Client: How does a small protein grip a surface where greasy, flexible methionines lie among charged side chains and exposed backbone? My target is a phage protein, possibly a single domain of it.

Target sequence: MKENKVITLIIGENEINFEPNIIAYNSMINDMTMDNKIVPIVTYLRRIVWPASKAALDELLQIPGAAMQMVERVNAEYAPKLDIEIKN

Starting minibinder: LREKLKRLIKTGEFATALFIVSEPGISLDFQIEMLGVAAKEARNKDGFFYDVFTKLYRDQVAKKNQ

Here is the predicted structure of the unmutated complex.
């Protein structure tokens, strides 16, 4: 069974819960273009947010630059760099 | 412009670099070069921006080769 990690952001007095999944993440990456980066990010955030946090997310998304800042923090936890080593 | 983008990439300011490289009027060849530099730098620093820069790099290379 696939277990999704819940990632919680504290932004001012708002507590926003996200539950990312690989399908939504890959769709966000695939939808990005040189001319359109913010719409895929907003779509992703709205897709993975808990219903109870959705109103707060929508309000925060009205702040310029908020979508990028939020997705960076979410993906720092969800898509961390891997430290892969090969043993001889 | 090249030096500004290189500095932003080296210091890990990937979001800013992404928006600058996307500005209207920047040549396809310059975008390909800078997206490649950014992807290489992000590879060991930020998995999200690595995926973004790599995807956009491939898109612009494909556009050049049409």
């Amino acid at each position: 069974m696939k277990e999704n990690k819940v990632i919680t952001l504290i932004i001012g007095e708002n507590e926003i819960n996200f539950e990312p999944n690989i399908i939504a993440y890959n769709s966000m990456i695939n939808d990005m273009t040189m001319d359109n980066k913010i719409v895929p990010i907003v779509t992703y955030l709205r897709r993975i947010v808990w219903p109870a946090s959705k109103a707060a997310l929508d309000e925060l998304l009205q702040i310029p630059g908020a979508a990028m800042q939020m997705v960076e923090r979410v993906n720092a936890e969800y898509a961390p760099k891997l430290d892969i080593e090969i043993k001889n | 412009l090249r030096e500004k983008l290189k500095r932003l990439i080296k210091t890990g300011e990937f979001a800013t670099a992404l928006f600058i490289v996307s500005e209207p009027g920047i040549s396809l060849d310059f975008q390909i070069e800078m997206l490649g530099v950014a992807a290489k730098e992000a590879r060991n620093k930020d998995g999200f921006f690595y995926d973004v820069f790599t995807k956009l790099y491939r898109d612009q290379v494909a556009k050049k080769n049409q």

Consultant: It must cover the nonpolar patches while leaving polar groups with partners or access to water. All structures and binding outcomes here are computed, not measured. Each design mutates the template, meaning the best binder so far.

Client: Can Ala15Tyr + Gln31Pro + Leu35Met be regarded as beneficial?

Consultant: No, it is predicted to be very detrimental. Tyrosine adds target Gln69 to alanine's contact with Met68, and methionine keeps leucine's contact with target Met34. Proline, however, loses Met34, and binder Phe19 leaves target Ile38. Lacking a backbone NH, proline may distort the binder's third helix.

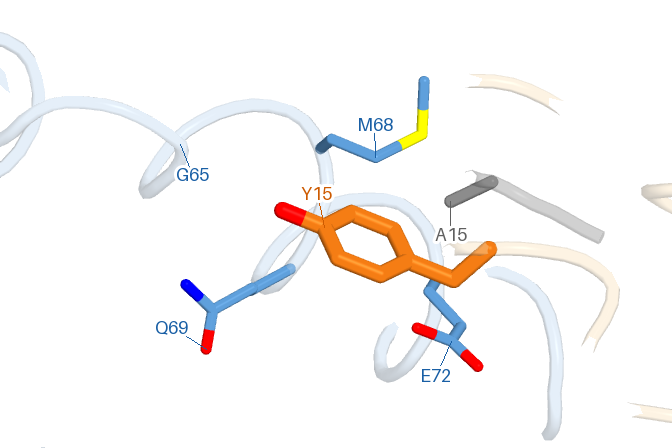
Ala15Tyr near target Met68 and Gln69, with the old side chain gray, the new one orange and target residues blue. Each close-up shows one of several predicted models, with close polar atoms joined by dashes; a bond that most other predictions lack is treated as absent in the text.

Client: Suppose Ser22Thr + Phe49Tyr + Leu56Gln were present. Would the binder be poorer?

Consultant: Yes, poorer in the prediction. Threonine keeps serine's hydrogen bond to target Lys37, tyrosine adds one to target Glu72, and glutamine bonds to the backbone of target Met32 and Met34. But binder positions 15 and 49 both lose target Met68. The new bonds may not repay the cost of shedding water.

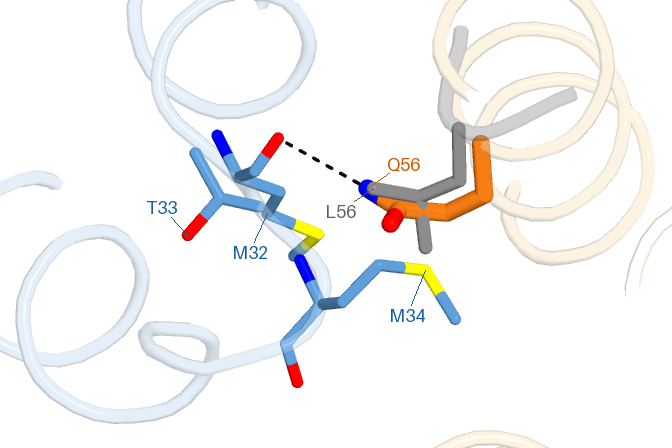
Leu56Gln beside target Met32, Thr33 and Met34.

Client: Consider Gly47Val + Phe48Trp + Val52Ile. Does it raise, lower or preserve binding?

Consultant: It raises predicted binding and becomes the template. All three sit in the binder's fourth helix. Valine rests against target Ala79 and Lys81, where glycine offers almost nothing. Tryptophan trades target Ile29 and Met32 for Ile41, Met68 and Glu72, while isoleucine stays on Met32. Added nonpolar surface plausibly helps, though no single mutation can take the credit.

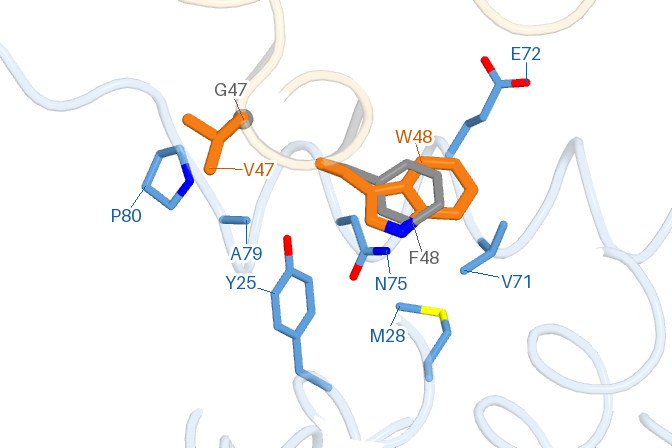
Phe48Trp + Gly47Val with target Tyr25, Met28, Val71 and Ala79.

Client: Does Ser22Gly + Trp48Phe + Phe49Tyr bind less or more avidly than that template?

Consultant: More avidly, as modelled, so it takes over as template, retaining binder Val47 and Ile52. The restored phenylalanine regains target Ile29, tyrosine exchanges target Met68 for a hydrogen bond to Glu72, and glycine gives up serine's bond to target Lys37. Binder Tyr49 also appears in an earlier losing design, so its bond alone guarantees nothing.

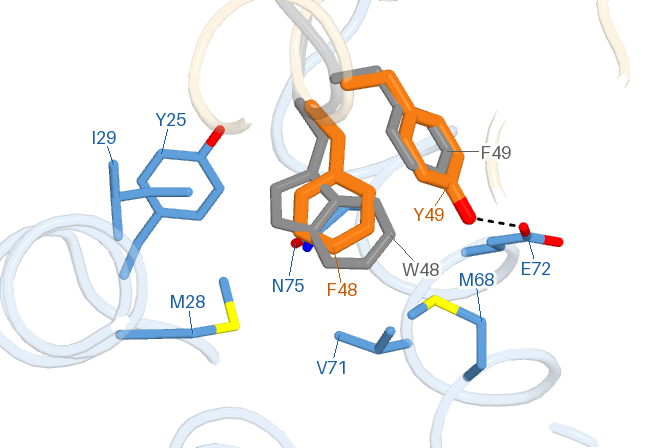
Trp48Phe + Phe49Tyr with target Tyr25, Ile29, Met68 and Glu72.

Client: Is the effect of Phe19Ile + Gly22Leu + Asp51Tyr on affinity positive, negative or null?

Consultant: Strongly negative by prediction, with no reliable bound arrangement. In the template, binder Phe19 spans target Lys37, Ile38 and Met68, and binder Asp51 hydrogen-bonds to target Tyr25. Replacing both may remove two supports at once.

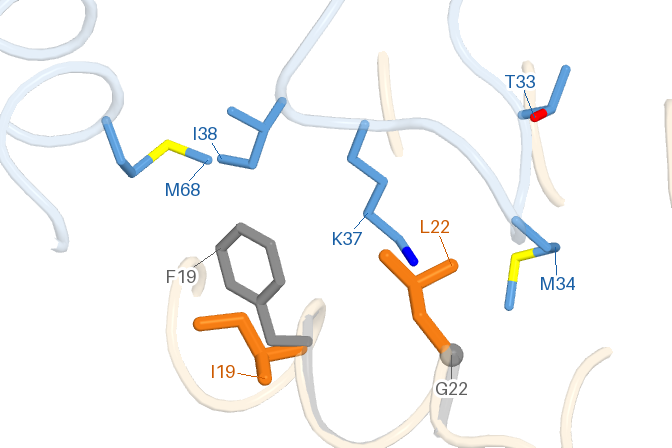
Phe19Ile + Gly22Leu overlaid on the template's pose, near target Met34, Lys37 and Ile38.

Client: Does Val21Leu + Ile26Met + Val47Thr tend to improve or spoil binding?

Consultant: It tends to spoil predicted binding. Threonine keeps valine's contact with target Ala79 and adds hydrogen bonds to the backbone of Ala79 and Pro80. Binder position 21 still grazes target Met34, and the binder's loop position 26 makes no lasting contact. These contacts don't explain the decline.

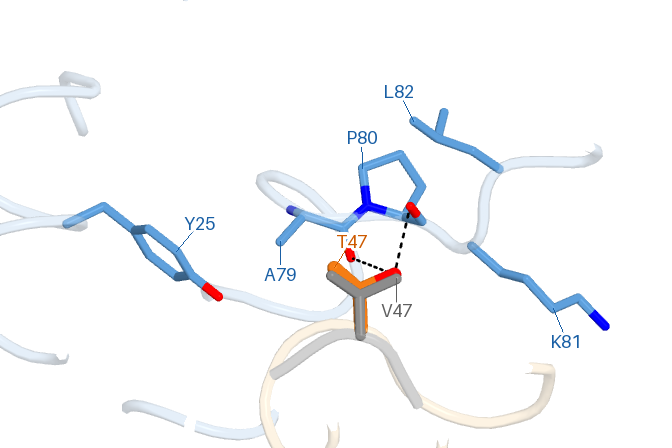
Val47Thr beside target Ala79, Pro80 and Lys81.

Client: Is Leu35Phe + Ile52Leu + Lys55Tyr beneficial for engaging the target?

Consultant: No, it is computed to be highly detrimental, and the binder's placement is uncertain. Template Ile52 touches target Met32, while template Lys55 lies along target Ile29 and Asn30 and bonds to the backbone of Asn30 and Met32. A rigid tyrosine probably cannot imitate lysine's flexible chain and charged tip.

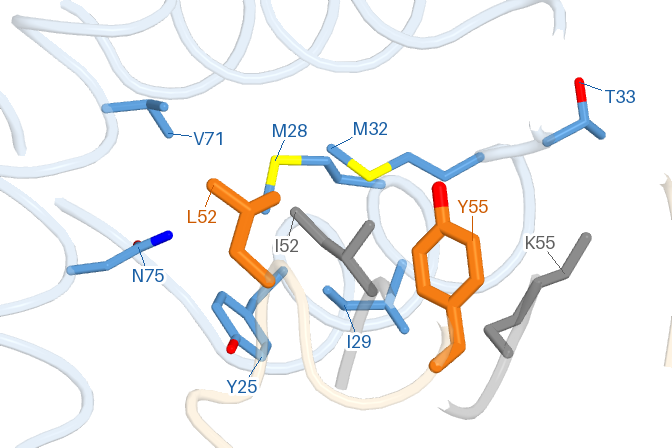
Lys55Tyr + Ile52Leu with target Ile29, Met32 and Thr33.

Client: With Gly22Ile + Leu35Gln + Tyr49Phe, would this be a poorer binder?

Consultant: Yes, it is expected to be much poorer. Phenylalanine still touches target Glu72 but lacks the hydroxyl that bonds to it. Isoleucine gains packing against target Met34, which binder position 35 only brushes before and after. The lost bond may matter, and a polar glutamine could unsettle the binder's own packing.

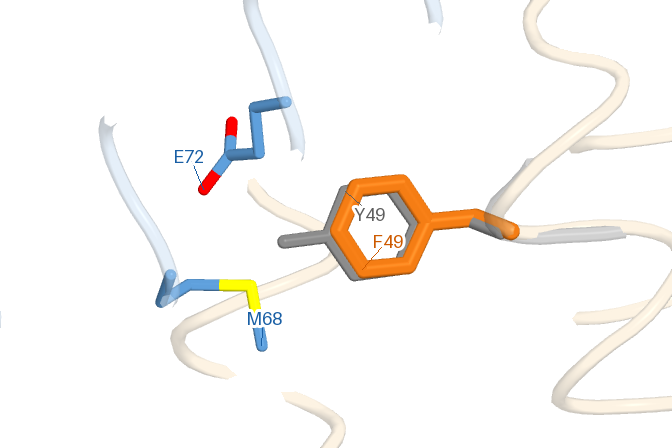
Tyr49Phe beside target Met68 and Glu72.

Client: Take Ala15Leu + Ile52Val + Lys55Met. Is binding raised, lowered or preserved?

Consultant: Sharply lowered, in the prediction. Methionine keeps lysine's packing against target Ile29 and Asn30 but loses its backbone hydrogen bonds, a plausible cause. Leucine reaches target Met68, valine stays on target Met32, and binder Lys63 gains a salt bridge to target Asp35, yet these do not compensate.

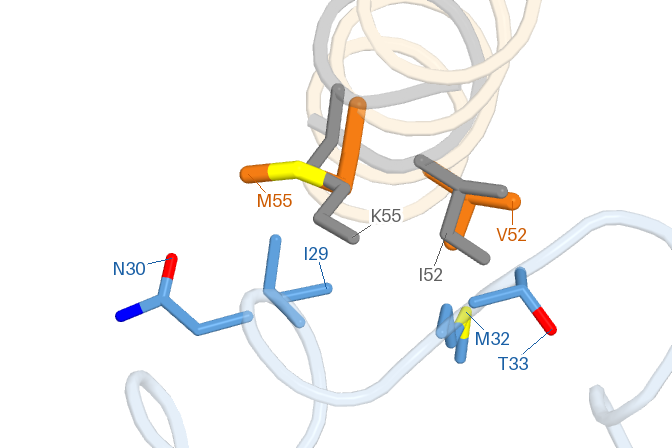
Lys55Met + Ile52Val with target Ile29, Asn30 and Met32.

Client: Would Leu18Phe + Phe48Tyr + Leu56Met bind less or more avidly than the template?

Consultant: Far less avidly, as computed. Phenylalanine adds target Met68, and methionine adds target Met32 and Lys37, while tyrosine swaps target Tyr25 for Met32. Its hydroxyl may sit poorly in that largely nonpolar patch.

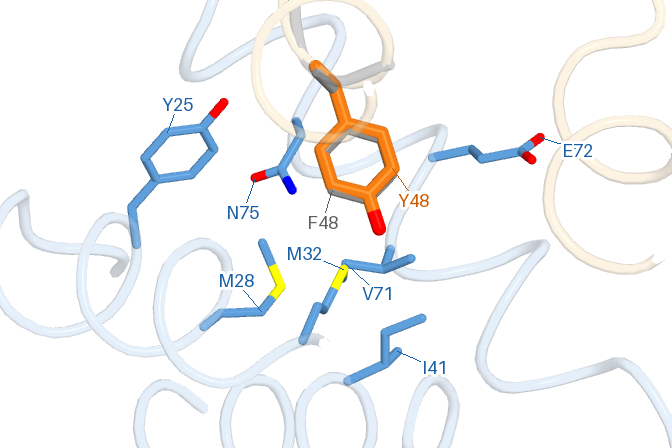
Phe48Tyr among target Tyr25, Met28, Met32 and Val71.

Client: Is Gln31Ala + Phe48Asp + Leu56Val positive, negative or null for affinity?

Consultant: The predicted effect is heavily negative, and no trustworthy complex emerges. Template Phe48 nestles among target Tyr25, Met28, Ile29, Val71 and Asn75, where burying a charge should be costly. The other mutations shorten two side chains that touch target Met34.

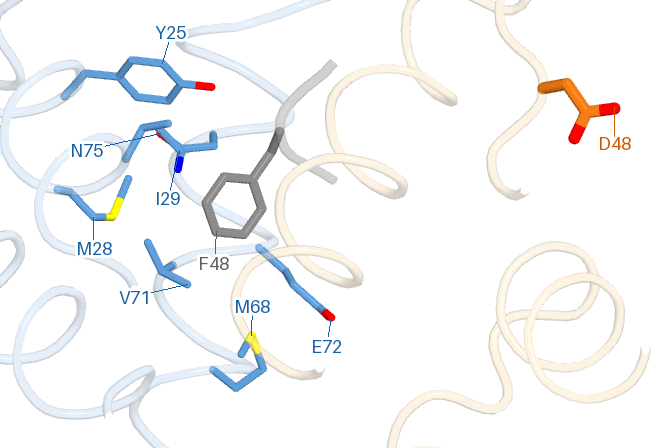
Phe48Asp overlaid on the template's pose, near target Tyr25, Met28 and Val71.

Client: Would Ile20Leu + Val47Thr + Arg58Lys improve or spoil binding?

Consultant: It is predicted to spoil it badly. Threonine stays on target Ala79 and bonds to the backbone of Pro80. Binder positions 20 and 58 have no steady target partner before or after, so the size of the loss is unexplained.

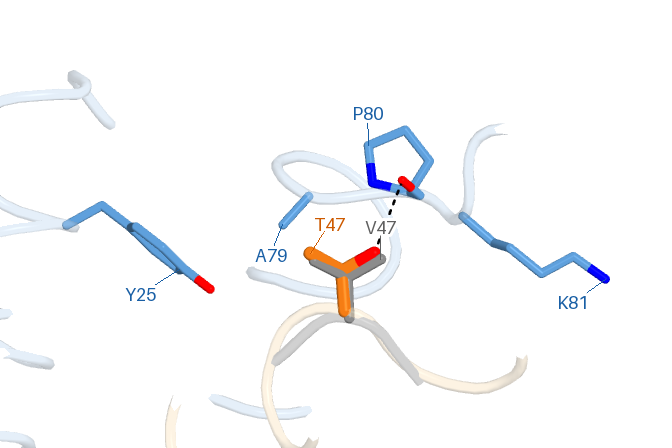
Val47Thr with target Tyr25, Ala79 and Pro80.

Client: Can Val21Gln + Leu35Ile + Ile52Thr be counted as beneficial?

Consultant: No, it is modelled as very detrimental, with the binding geometry unresolved. Template Val21 and Leu35 only skim target Met34, whereas template Ile52 presses against target Met32. A smaller, polar threonine may cover that methionine poorly.

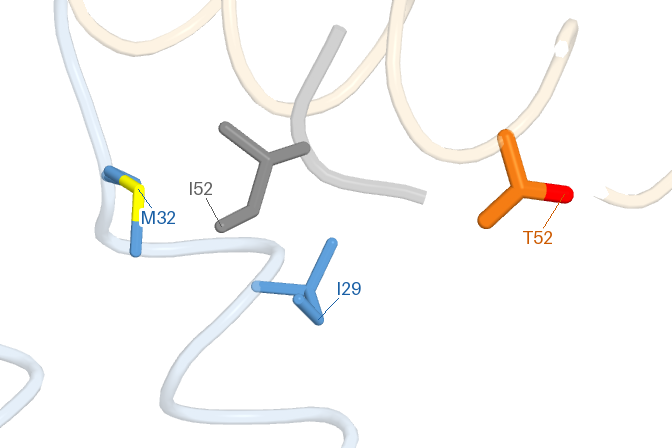
Ile52Thr overlaid on the template's pose, beside target Ile29 and Met32.

Client: Suppose the binder carries Ala15Ser + Val47Pro + Arg58Lys. Is it poorer?

Consultant: Yes, far poorer by prediction. Proline extends valine's contact from target Ala79 to Pro80 and Lys81, serine remains marginal, and lysine stays off the target. The contacts give no clear reason, though proline might disturb the fourth helix.

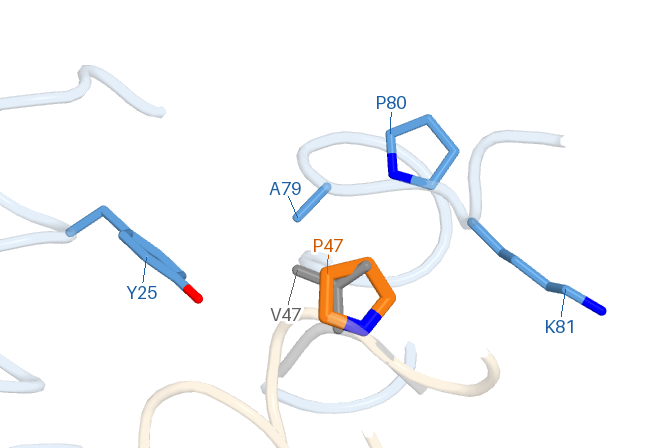
Val47Pro beside target Ala79, Pro80 and Lys81.

Client: Consider Leu35Val + Phe48Asp + Asp59Phe. Does binding rise, fall or hold?

Consultant: Predicted binding falls steeply, leaving no dependable pose. Template Leu35 and Asp59 scarcely reach the target, so suspicion again rests on a carboxylate replacing the ring of binder Phe48.

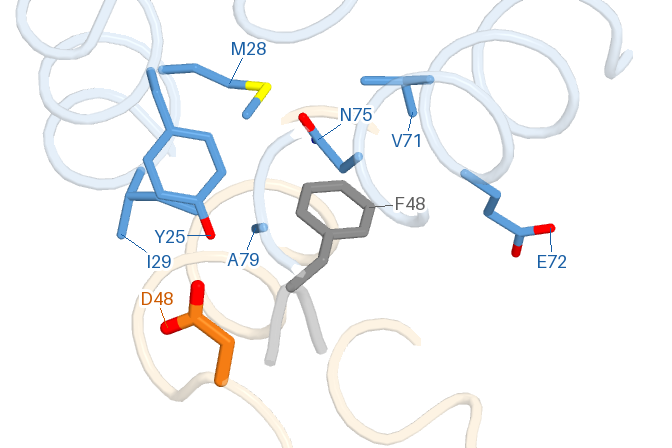
Phe48Asp overlaid on the template's pose, among target Tyr25, Ile29 and Asn75.

Client: Is Leu18Gln + Val21Phe + Leu56Lys less or more avid than the template?

Consultant: Much less avid, as predicted, and its contacts are uncertain. Template Leu18 leans on target Lys37, and template Leu56 on target Thr33 and Met34. Polar replacements may weaken both nonpolar contacts.

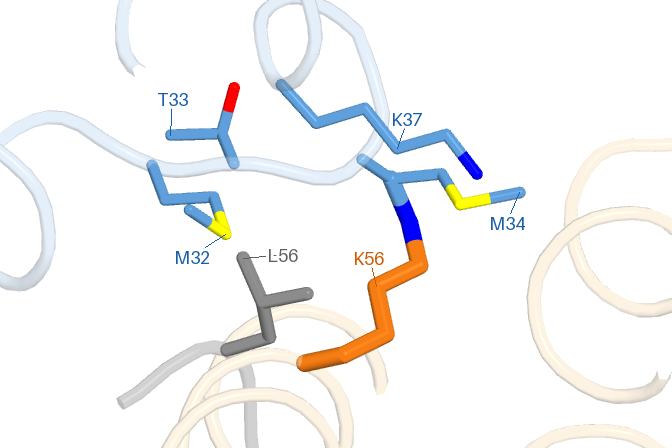
Leu56Lys overlaid near target Met32, Thr33, Met34 and Lys37.

Client: What effect does Gly22Trp + Gln31Met + Phe48Val have on affinity?

Consultant: A strongly negative one, as computed. Valine keeps target Tyr25 and Asn75 but loses Met28, Ile29 and Val71, apparently too short to replace the ring. Tryptophan gains packing against target Met34, while binder position 31 nearly loses it.

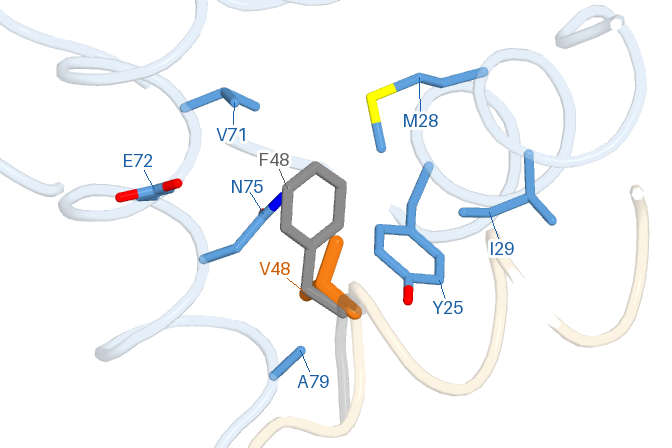
Phe48Val with target Tyr25, Met28, Ile29 and Val71.

Client: Which design is best overall?

Consultant: The one carrying Ser22Gly + Gly47Val + Phe49Tyr + Val52Ile relative to the start. It is predicted to bind far better than the original, with a confidently modelled interface.

Its sequence: LREKLKRLIKTGEFATALFIVGEPGISLDFQIEMLGVAAKEARNKDVFYYDIFTKLYRDQVAKKNQ

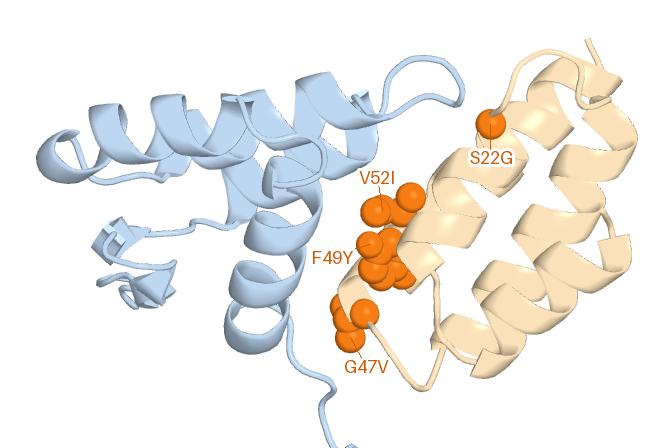
The final complex, with the target pale blue, the binder pale orange and side chains that differ from the start as orange spheres.

Client: What does this target want from a binder?

Consultant: The predictions favor an interface carried by the binder's fourth helix, although grouped mutations make each preference an inference. Nonpolar binder residues supply the packing: Phe48 against target Tyr25, Met28, Ile29 and Val71, Val47 against target Ala79, Ile52 against target Met32, and Leu56 against target Met34. From the second helix, binder Leu18 and Phe19 cover target Lys37.

Hydrogen bonds complete the grip, from binder Tyr49 to target Glu72, binder Asp51 to target Tyr25, and binder Lys55 to the target backbone. The predictions also favor keeping binder position 22 small and avoiding helical prolines, a charged, short or hydroxyl-bearing residue at 48, and polar replacements at 47, 52 or 56, even when they add hydrogen bonds.